# Side-chain edits in a minibinder against an acyl-CoA thioesterase

The target was an acyl-CoA thioesterase from a Planctomycetaceae bacterium.

Target sequence: MAETFKTTKRVEFRDTDAAGIMHFSTYFTYMEEAEHELLRSLGTSVVVANEEHSLSWPRVAATAQYTGPVRFEDELEIEISISRLGTSSVTYQHAFSVAGKPVASGSITTVFCKITPSQAPTAQEIPAELRTQLESYLQHSTNE

Starting binder sequence: GYYPVAVEQLDEDRYVEFEILDDDDYKALLKAVFDRDGDEMTMDATQYFASSPEEAYELFLELLEEVKQ

Co-folded model of the target and the binder:
Amino acid sequence: MAETFKTTKRVEFRDTDAAGIMHFSTYFTYMEEAEHELLRSLGTSVVVANEEHSLSWPRVAATAQYTGPVRFEDELEIEISISRLGTSSVTYQHAFSVAGKPVASGSITTVFCKITPSQAPTAQEIPAELRTQLESYLQHSTNE
Amino acid sequence: GYYPVAVEQLDEDRYVEFEILDDDDYKALLKAVFDRDGDEMTMDATQYFASSPEEAYELFLELLEEVKQ
């Protein structure tokens, strides 16, 4: 009974080469933006700051693959699920389709961190309320 | 943003492209392998995160040497 988060992106001219083919690096940009939309839908943000520090989600791993090009003006549908939810980490899976046809996929792993100026980021346990919200997107490979 | 730094032909049907992300918050090397199968092209890309531009460039050199064999 896992949910998915859905959003769309229209491929714009600046995201394409002279032939109108989307640059492969744009997949990473779109995945980042879609993740931000998911977090906003949960009532939070990729960065939450106070006077002493900020809390954020640095990326530590990302991949993308496609089986054919995506073109200028395509309506790229993006569906996000969570394949792994750790103590401090989340792995998001992104499925890309155009007109309902799968065209690409990607994966991003992030870590919930406390960021203090002039210090290295420190992994933090995901807050219980946020963990509960993220769990609704967690996919299971077997019956659960 | 991303900047192309090399394109290397692996064989008749495959090439690899390297790009560097140089952003205020992130340095990364992007490696994408393109594979032609008839009239279709597939792509598989990995983003490698670095703590500095120097680290990203050193990784680029290592991966480039590996593909030039």

All structures and binding outcomes described here were predicted by computation, and none was measured.

## The binder's fourth strand and its neighbours

The first design changed binder methionine 41 to glutamate and ranked far worse than the starting sequence, which remained the template (the best design so far, on which each new edit was made). Met41, in the fourth strand, had only grazed target Tyr66, Thr67 and Gly68, yet with Glu41 the binder could not be placed reliably. Such light contacts hardly explained the drop. Possibly a charge was poorly tolerated so close to where this strand paired with a target strand.

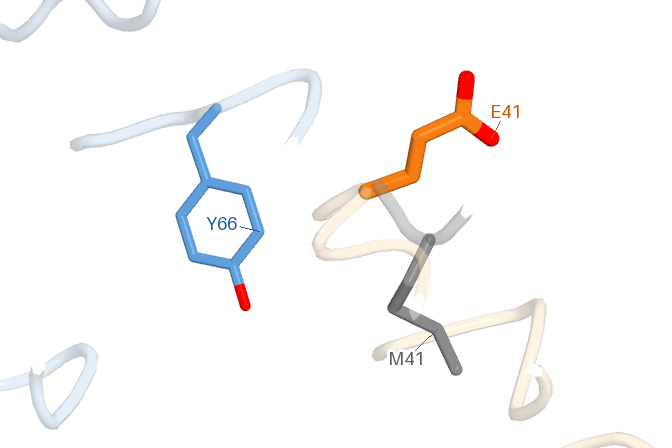
Methionine 41 to glutamate, overlaid on the template's pose near target Tyr66, with the old side chain gray, the new one orange and the target blue. Only one of the repeated predictions is pictured each time, with dashes for its possible hydrogen bonds; the text goes by what most predictions agree on, which may be fewer bonds.

Changing alanine 32 to leucine together with methionine 41 to phenylalanine also ranked far worse. Binder Ala32, in the third strand, had rested against target Phe24, and the new design had no dependable binding mode. Both edits added hydrophobic bulk, so crowding was plausible, but neither could be blamed individually.

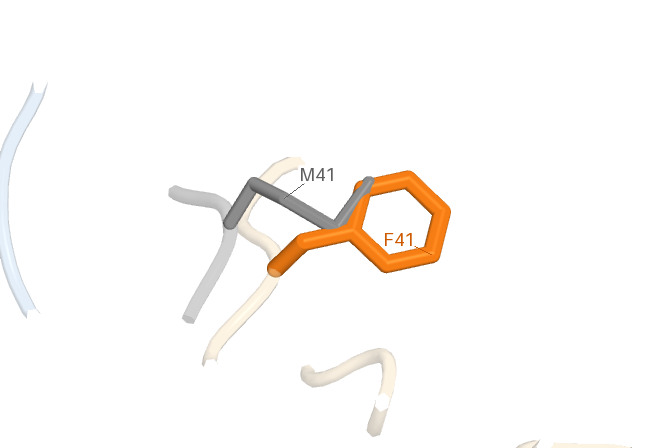
Methionine 41 to phenylalanine, with no target residue near enough to draw.

The next design combined alanine 32 to isoleucine with alanine 45 to glycine, and came out far behind in the prediction. Both binder alanines had touched target Phe24, while Ala45 also met target Phe28 and made a backbone hydrogen bond to target Ala64. No convincing complex emerged after the edits. Isoleucine may have been too large, or glycine may have removed a useful methyl group and loosened the fourth strand.

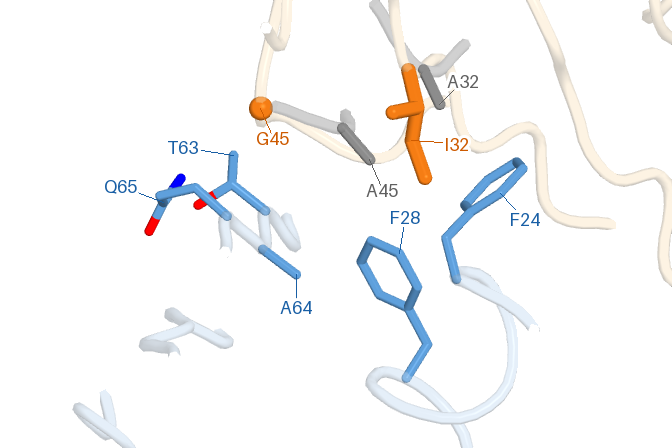
Alanine 45 to glycine and alanine 32 to isoleucine, overlaid on the template's pose with target Phe24, Phe28 and Thr63 to Gln65.

## The loop facing target Arg59

With tyrosine 26 changed to glutamine, the design ranked better. Tyr26, in a binder loop, had only brushed target Trp57, Pro58 and Arg59. Gln26 lay against Arg59 and hydrogen bonded to both its backbone and its side chain. A flexible amide can donate and accept hydrogen bonds, which probably suited this polar spot better than a rigid ring did. The Gln26 design became the template.

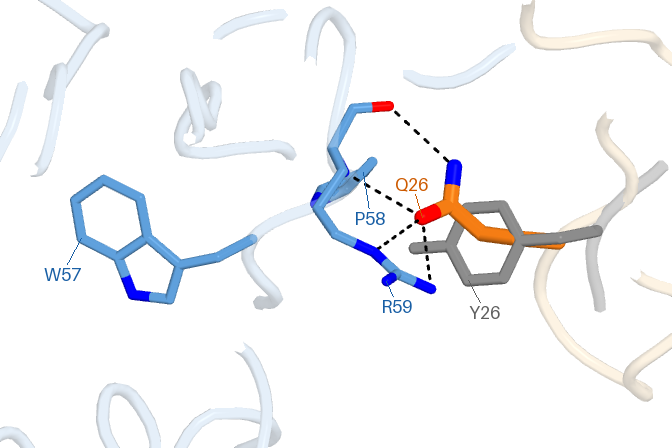
Tyrosine 26 to glutamine beside target Trp57, Pro58 and Arg59.

## The paired strands and the surrounding contacts

On the new template, methionine 41 to glutamate again ranked far worse. Binder Met41 had skimmed target Tyr66 through Pro69, and with glutamate the binder's position became uncertain. Having Gln26 elsewhere in the interface evidently did not compensate.

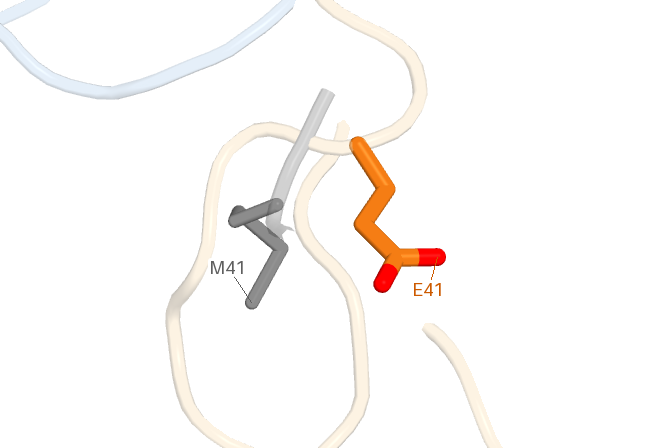
Methionine 41 to glutamate, overlaid on the template's pose, with no target residue in drawing range.

Pairing methionine 41 to glutamate with glutamine 47 to glutamate left the design far behind in the prediction. Binder Gln47, in the fourth strand, had contacted target Phe28 and Ala62 and shared a backbone hydrogen bond with the latter. The edited binder found no reliable placement. Since Glu41 had done that alone, the result said little about Glu47.

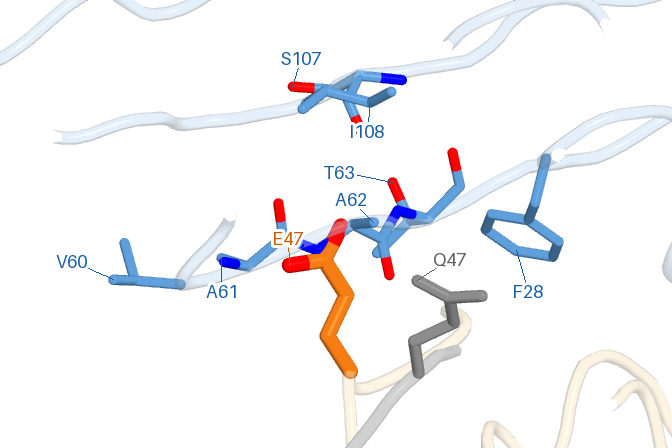
Glutamine 47 to glutamate, overlaid on the template's pose among target residues including Phe28 and Val60 to Thr63.

Alanine 45 to valine ranked far worse. The binder's Ala45 methyl group had sat against target Phe24 and Phe28 while its backbone bonded to target Ala64, and valine gave no trustworthy complex. A branched side chain probably could not fit beside those rings without pushing the paired strands apart. The earlier glycine design also fitted a need for alanine's size, although it had carried a second edit.

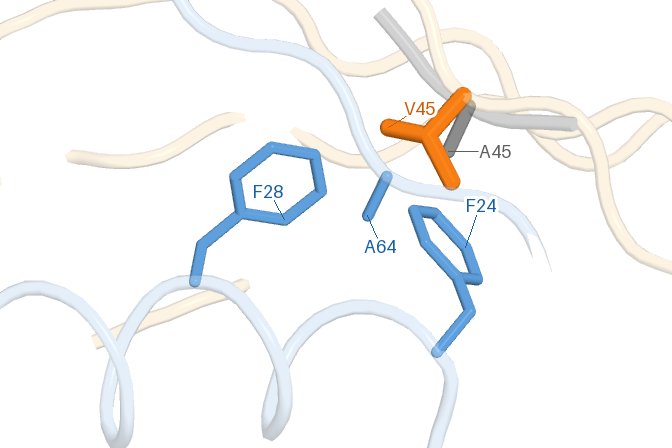
Alanine 45 to valine, overlaid on the template's pose with target Phe24, Phe28 and Ala64.

Back in the loop, glutamine 26 to tryptophan came out far behind in the prediction. Trp26 leaned on target Pro58 but gave up glutamine's contact and hydrogen bonds with target Arg59. Both aromatic residues at this position had now trailed glutamine, suggesting that well-placed polar groups mattered more here than a large surface.

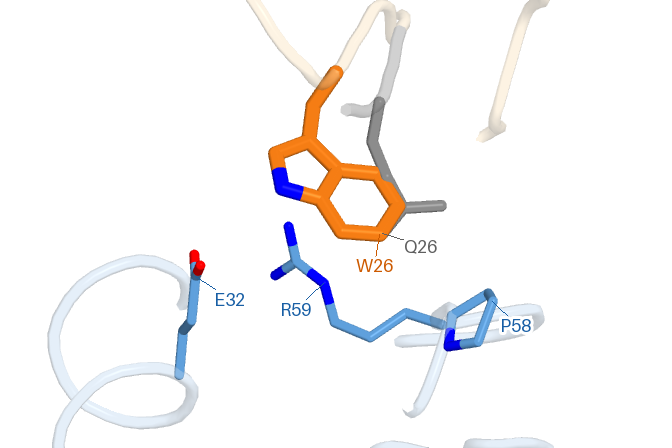
Glutamine 26 to tryptophan with target Glu32, Pro58 and Arg59.

The design changing phenylalanine 34 to leucine ranked far worse. Binder Phe34, in the third strand, had met the ring of target Phe24, whereas the leucine version could not be docked with any certainty. Leucine is also hydrophobic, so the loss pointed to a need for the reach or flat face of an aromatic ring.

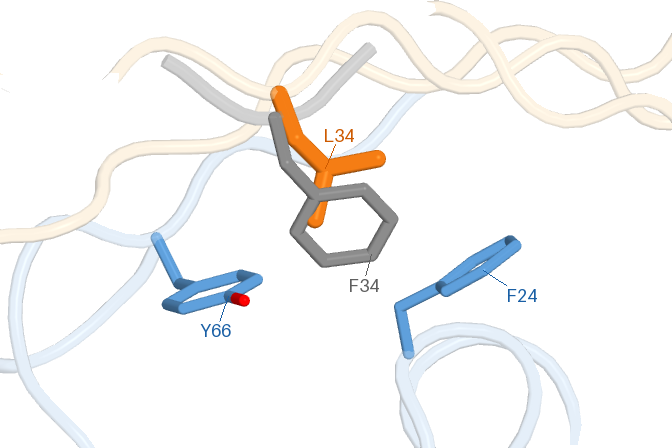
Phenylalanine 34 to leucine with target Phe24 and Tyr66.

## The rim of the interface and positions beyond it

Aspartate 44 to glutamate came out ahead in the prediction. Binder Asp44, in the fourth strand, had made only glancing contact with target Ala64 and Gln65, while Glu44 settled against Gln65. The charge was unchanged, so the gain likely came from an extra methylene group reaching across to the target strand. Glu44 joined Gln26 in the template.

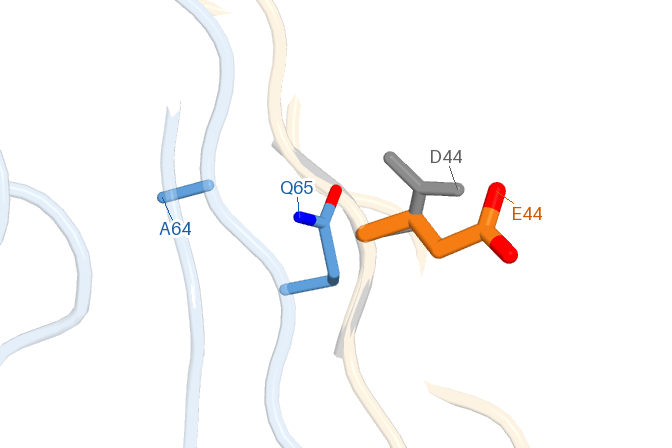
Aspartate 44 to glutamate beside target Ala64 and Gln65.

When tyrosine 15 was changed to arginine, the design ranked worse. Neither residue at this position in the binder's second strand kept a steady contact with the target, so the contacts did not explain the result.

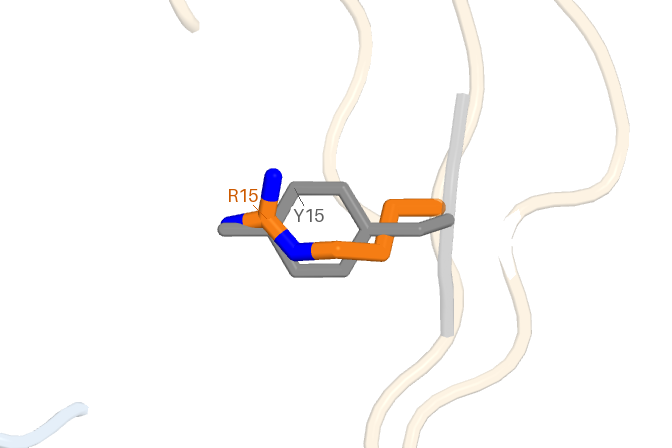
Tyrosine 15 to arginine, with no target residue close enough to show.

Methionine 41 to glutamate, now made alongside Gln26 and Glu44, once more ranked far worse. Methionine's faint contacts with target Tyr66, Thr67 and Gly68 gave way to an unresolved binding mode. The same result on three templates showed that a residue could matter to the prediction while scarcely meeting the target.

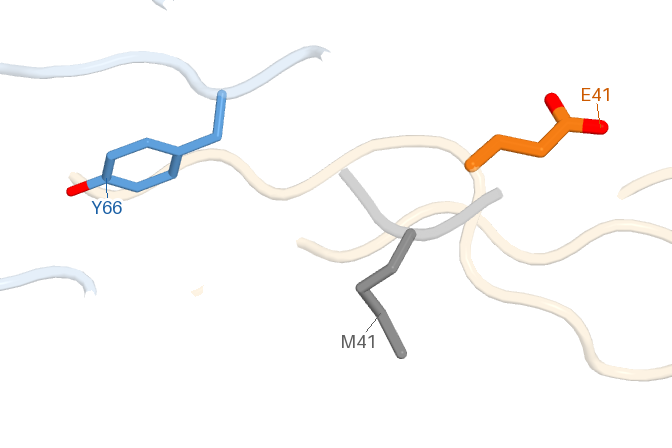
Methionine 41 to glutamate near target Tyr66.

A design carrying both methionine 41 to glutamate and threonine 42 to serine came out far behind in the prediction. Binder Thr42 had rested on target Thr67, and again no credible complex was obtained. Glu41 was enough to account for this, which left the serine's effect unknown.

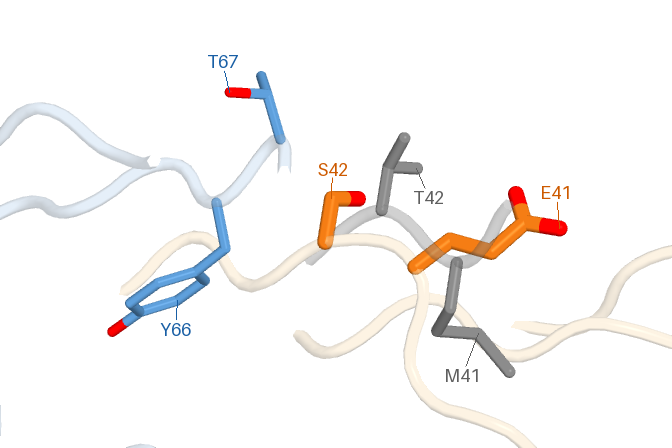
Methionine 41 to glutamate and threonine 42 to serine with target Tyr66 and Thr67.

Further along the fourth strand, threonine 46 to valine ranked worse. Both side chains lay against target Thr63, and binder Met43 even gained a contact with target Ala64. Valine has nearly threonine's shape, with a methyl in place of the hydroxyl, so a polar group may have been preferable beside the target's threonine. The contacts themselves revealed no loss.

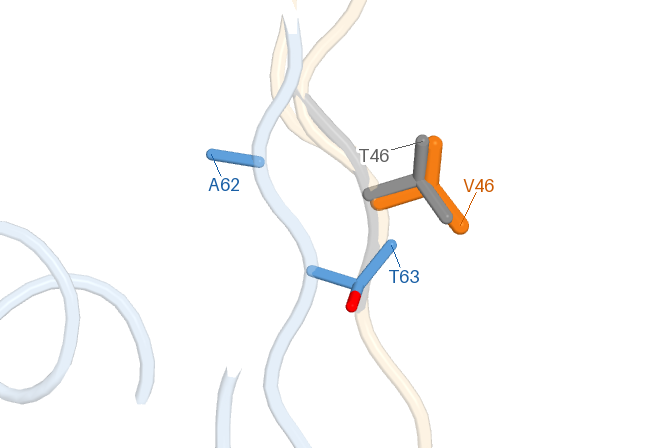
Threonine 46 to valine with target Ala62 and Thr63.

Leucine 21 to methionine came out behind in the prediction. This position in the binder's second strand had no lasting target contact before or after. Along the same strand, however, Glu19 lost its hydrogen bond to target Ser25, while Glu17 gained contact with target Phe24. The edit may have shifted the strand a little, making an unfavourable trade.

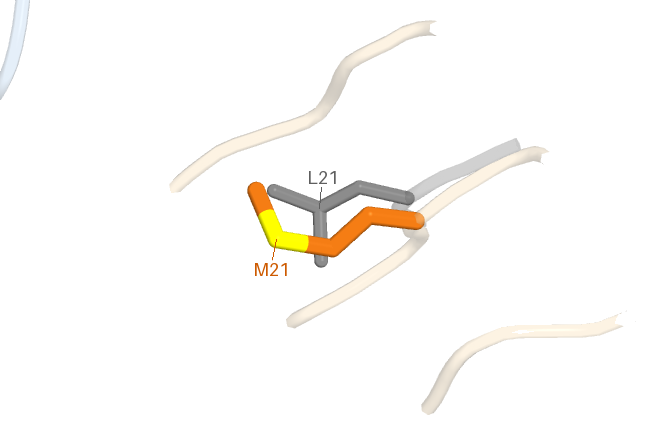
Leucine 21 to methionine, with no target residue near enough to draw.

Threonine 42 to serine, combined with alanine 50 to valine, ranked better. Where binder Thr42 had sat against target Thr67, Ser42 only brushed Tyr66 and Thr67. Position 50, in a binder loop, made no steady target contact with either side chain. The contacts offered no explanation, and neither edit had been tested alone, so the credit belonged to the pair. Both were carried into the template.

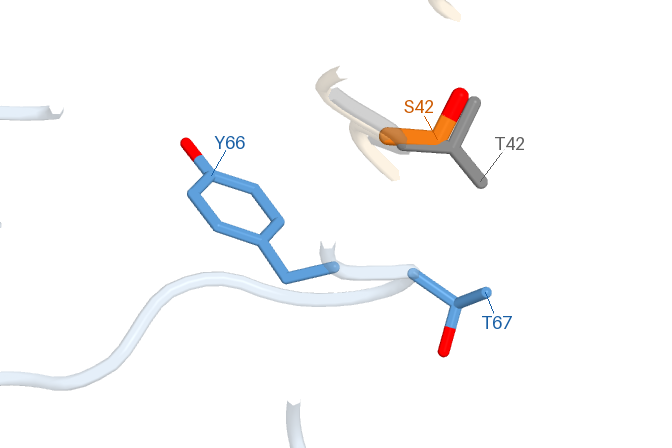
Threonine 42 to serine beside target Tyr66 and Thr67.

The design with aspartate 13 changed to asparagine ranked about level with the template. This binder loop position did not steadily engage the target in either form, consistent with its charge mattering little. The edit was not kept.

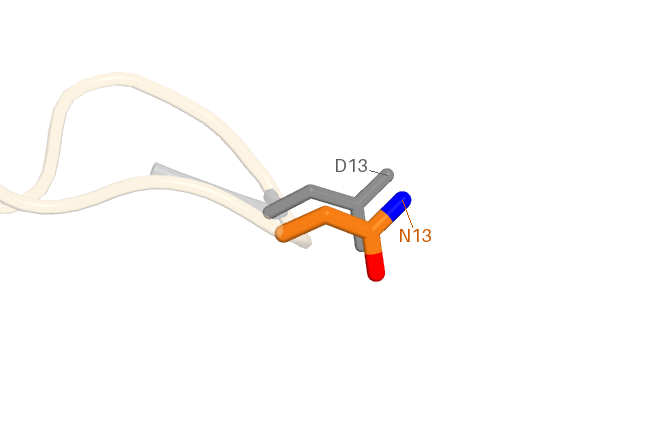
Aspartate 13 to asparagine, with no target residue in drawing range.

## The binder's sheet around the target helix

Changing glutamate 19 to valine and glutamine 47 to glutamate together came out roughly even in the prediction. Binder Val19 still touched target Phe24 but lacked glutamate's hydrogen bond to target Ser25. Binder Glu47 kept the contacts with target Phe28 and Ala62, including the backbone bond, and added a salt bridge to target Arg59. A loss and a gain may have cancelled, or both may have been small. The template stayed as it was.

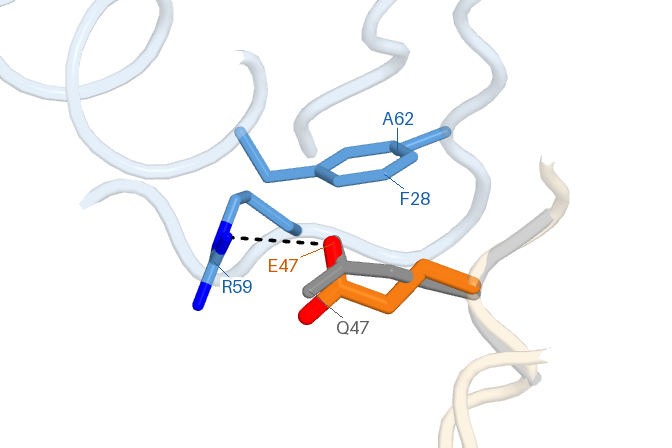
Glutamine 47 to glutamate with target Phe28, Arg59 and Ala62.

Tyrosine 3 to arginine, in the binder's first strand, ranked far worse. Neither side chain had a steady target contact, but binder Gln26 no longer nestled against target Pro58 and Arg59. The effect was presumably indirect, perhaps because Tyr3 had helped support the fold that positioned that loop.

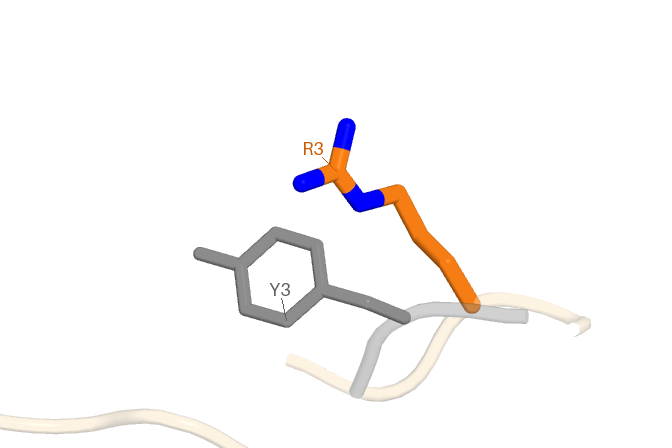
Tyrosine 3 to arginine, with no target residue close enough to show.

## The interface as a whole

The best design carried four edits: tyrosine 26 to glutamine, threonine 42 to serine, aspartate 44 to glutamate and alanine 50 to valine. It ranked far better than the starting binder, and its interface was predicted with confidence.

Final binder sequence: GYYPVAVEQLDEDRYVEFEILDDDDQKALLKAVFDRDGDEMSMEATQYFVSSPEEAYELFLELLEEVKQ

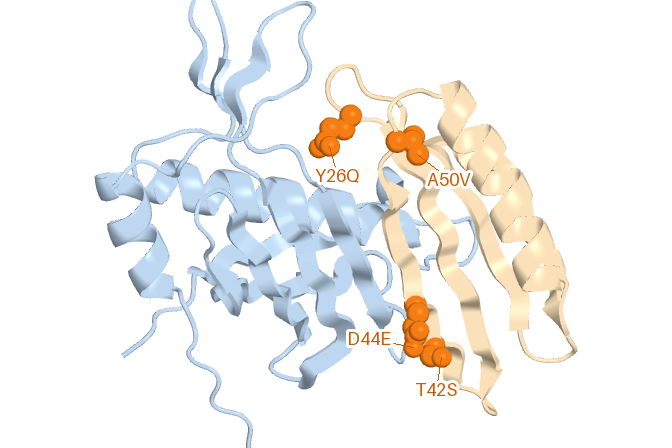
The final complex, with the target pale blue, the binder pale orange and the side chains that differ from the start as orange spheres.

The predictions favoured a binder strand paired with the target's strand, through backbone hydrogen bonds from binder Met43, Ala45 and Gln47 to target Tyr66, Ala64 and Ala62, respectively. Binder Phe49 extended the contact along target Arg59 to Ala62. Against the target helix bearing Phe24 and Phe28, they favoured a closely fitted hydrophobic surface that included binder Leu30, Ala32 and Met43, with an aromatic ring at 34 and a small alanine at 45. Binder Tyr2, Glu17 and Glu19 bordered that patch.

Around it, the preferred binder side chains were polar: glutamine at 26 to hydrogen bond with target Arg59, glutamate at 44 to reach target Gln65, and threonine at 46 beside target Thr63. Ser42 and Val50 were supported only as a pair. The predictions argued against glutamate in place of binder Met41, added bulk at 45, leucine at 34 and large aromatics at 26. They also favoured keeping binder Tyr3, Tyr15 and Leu21, even though none of these steadily touched the target.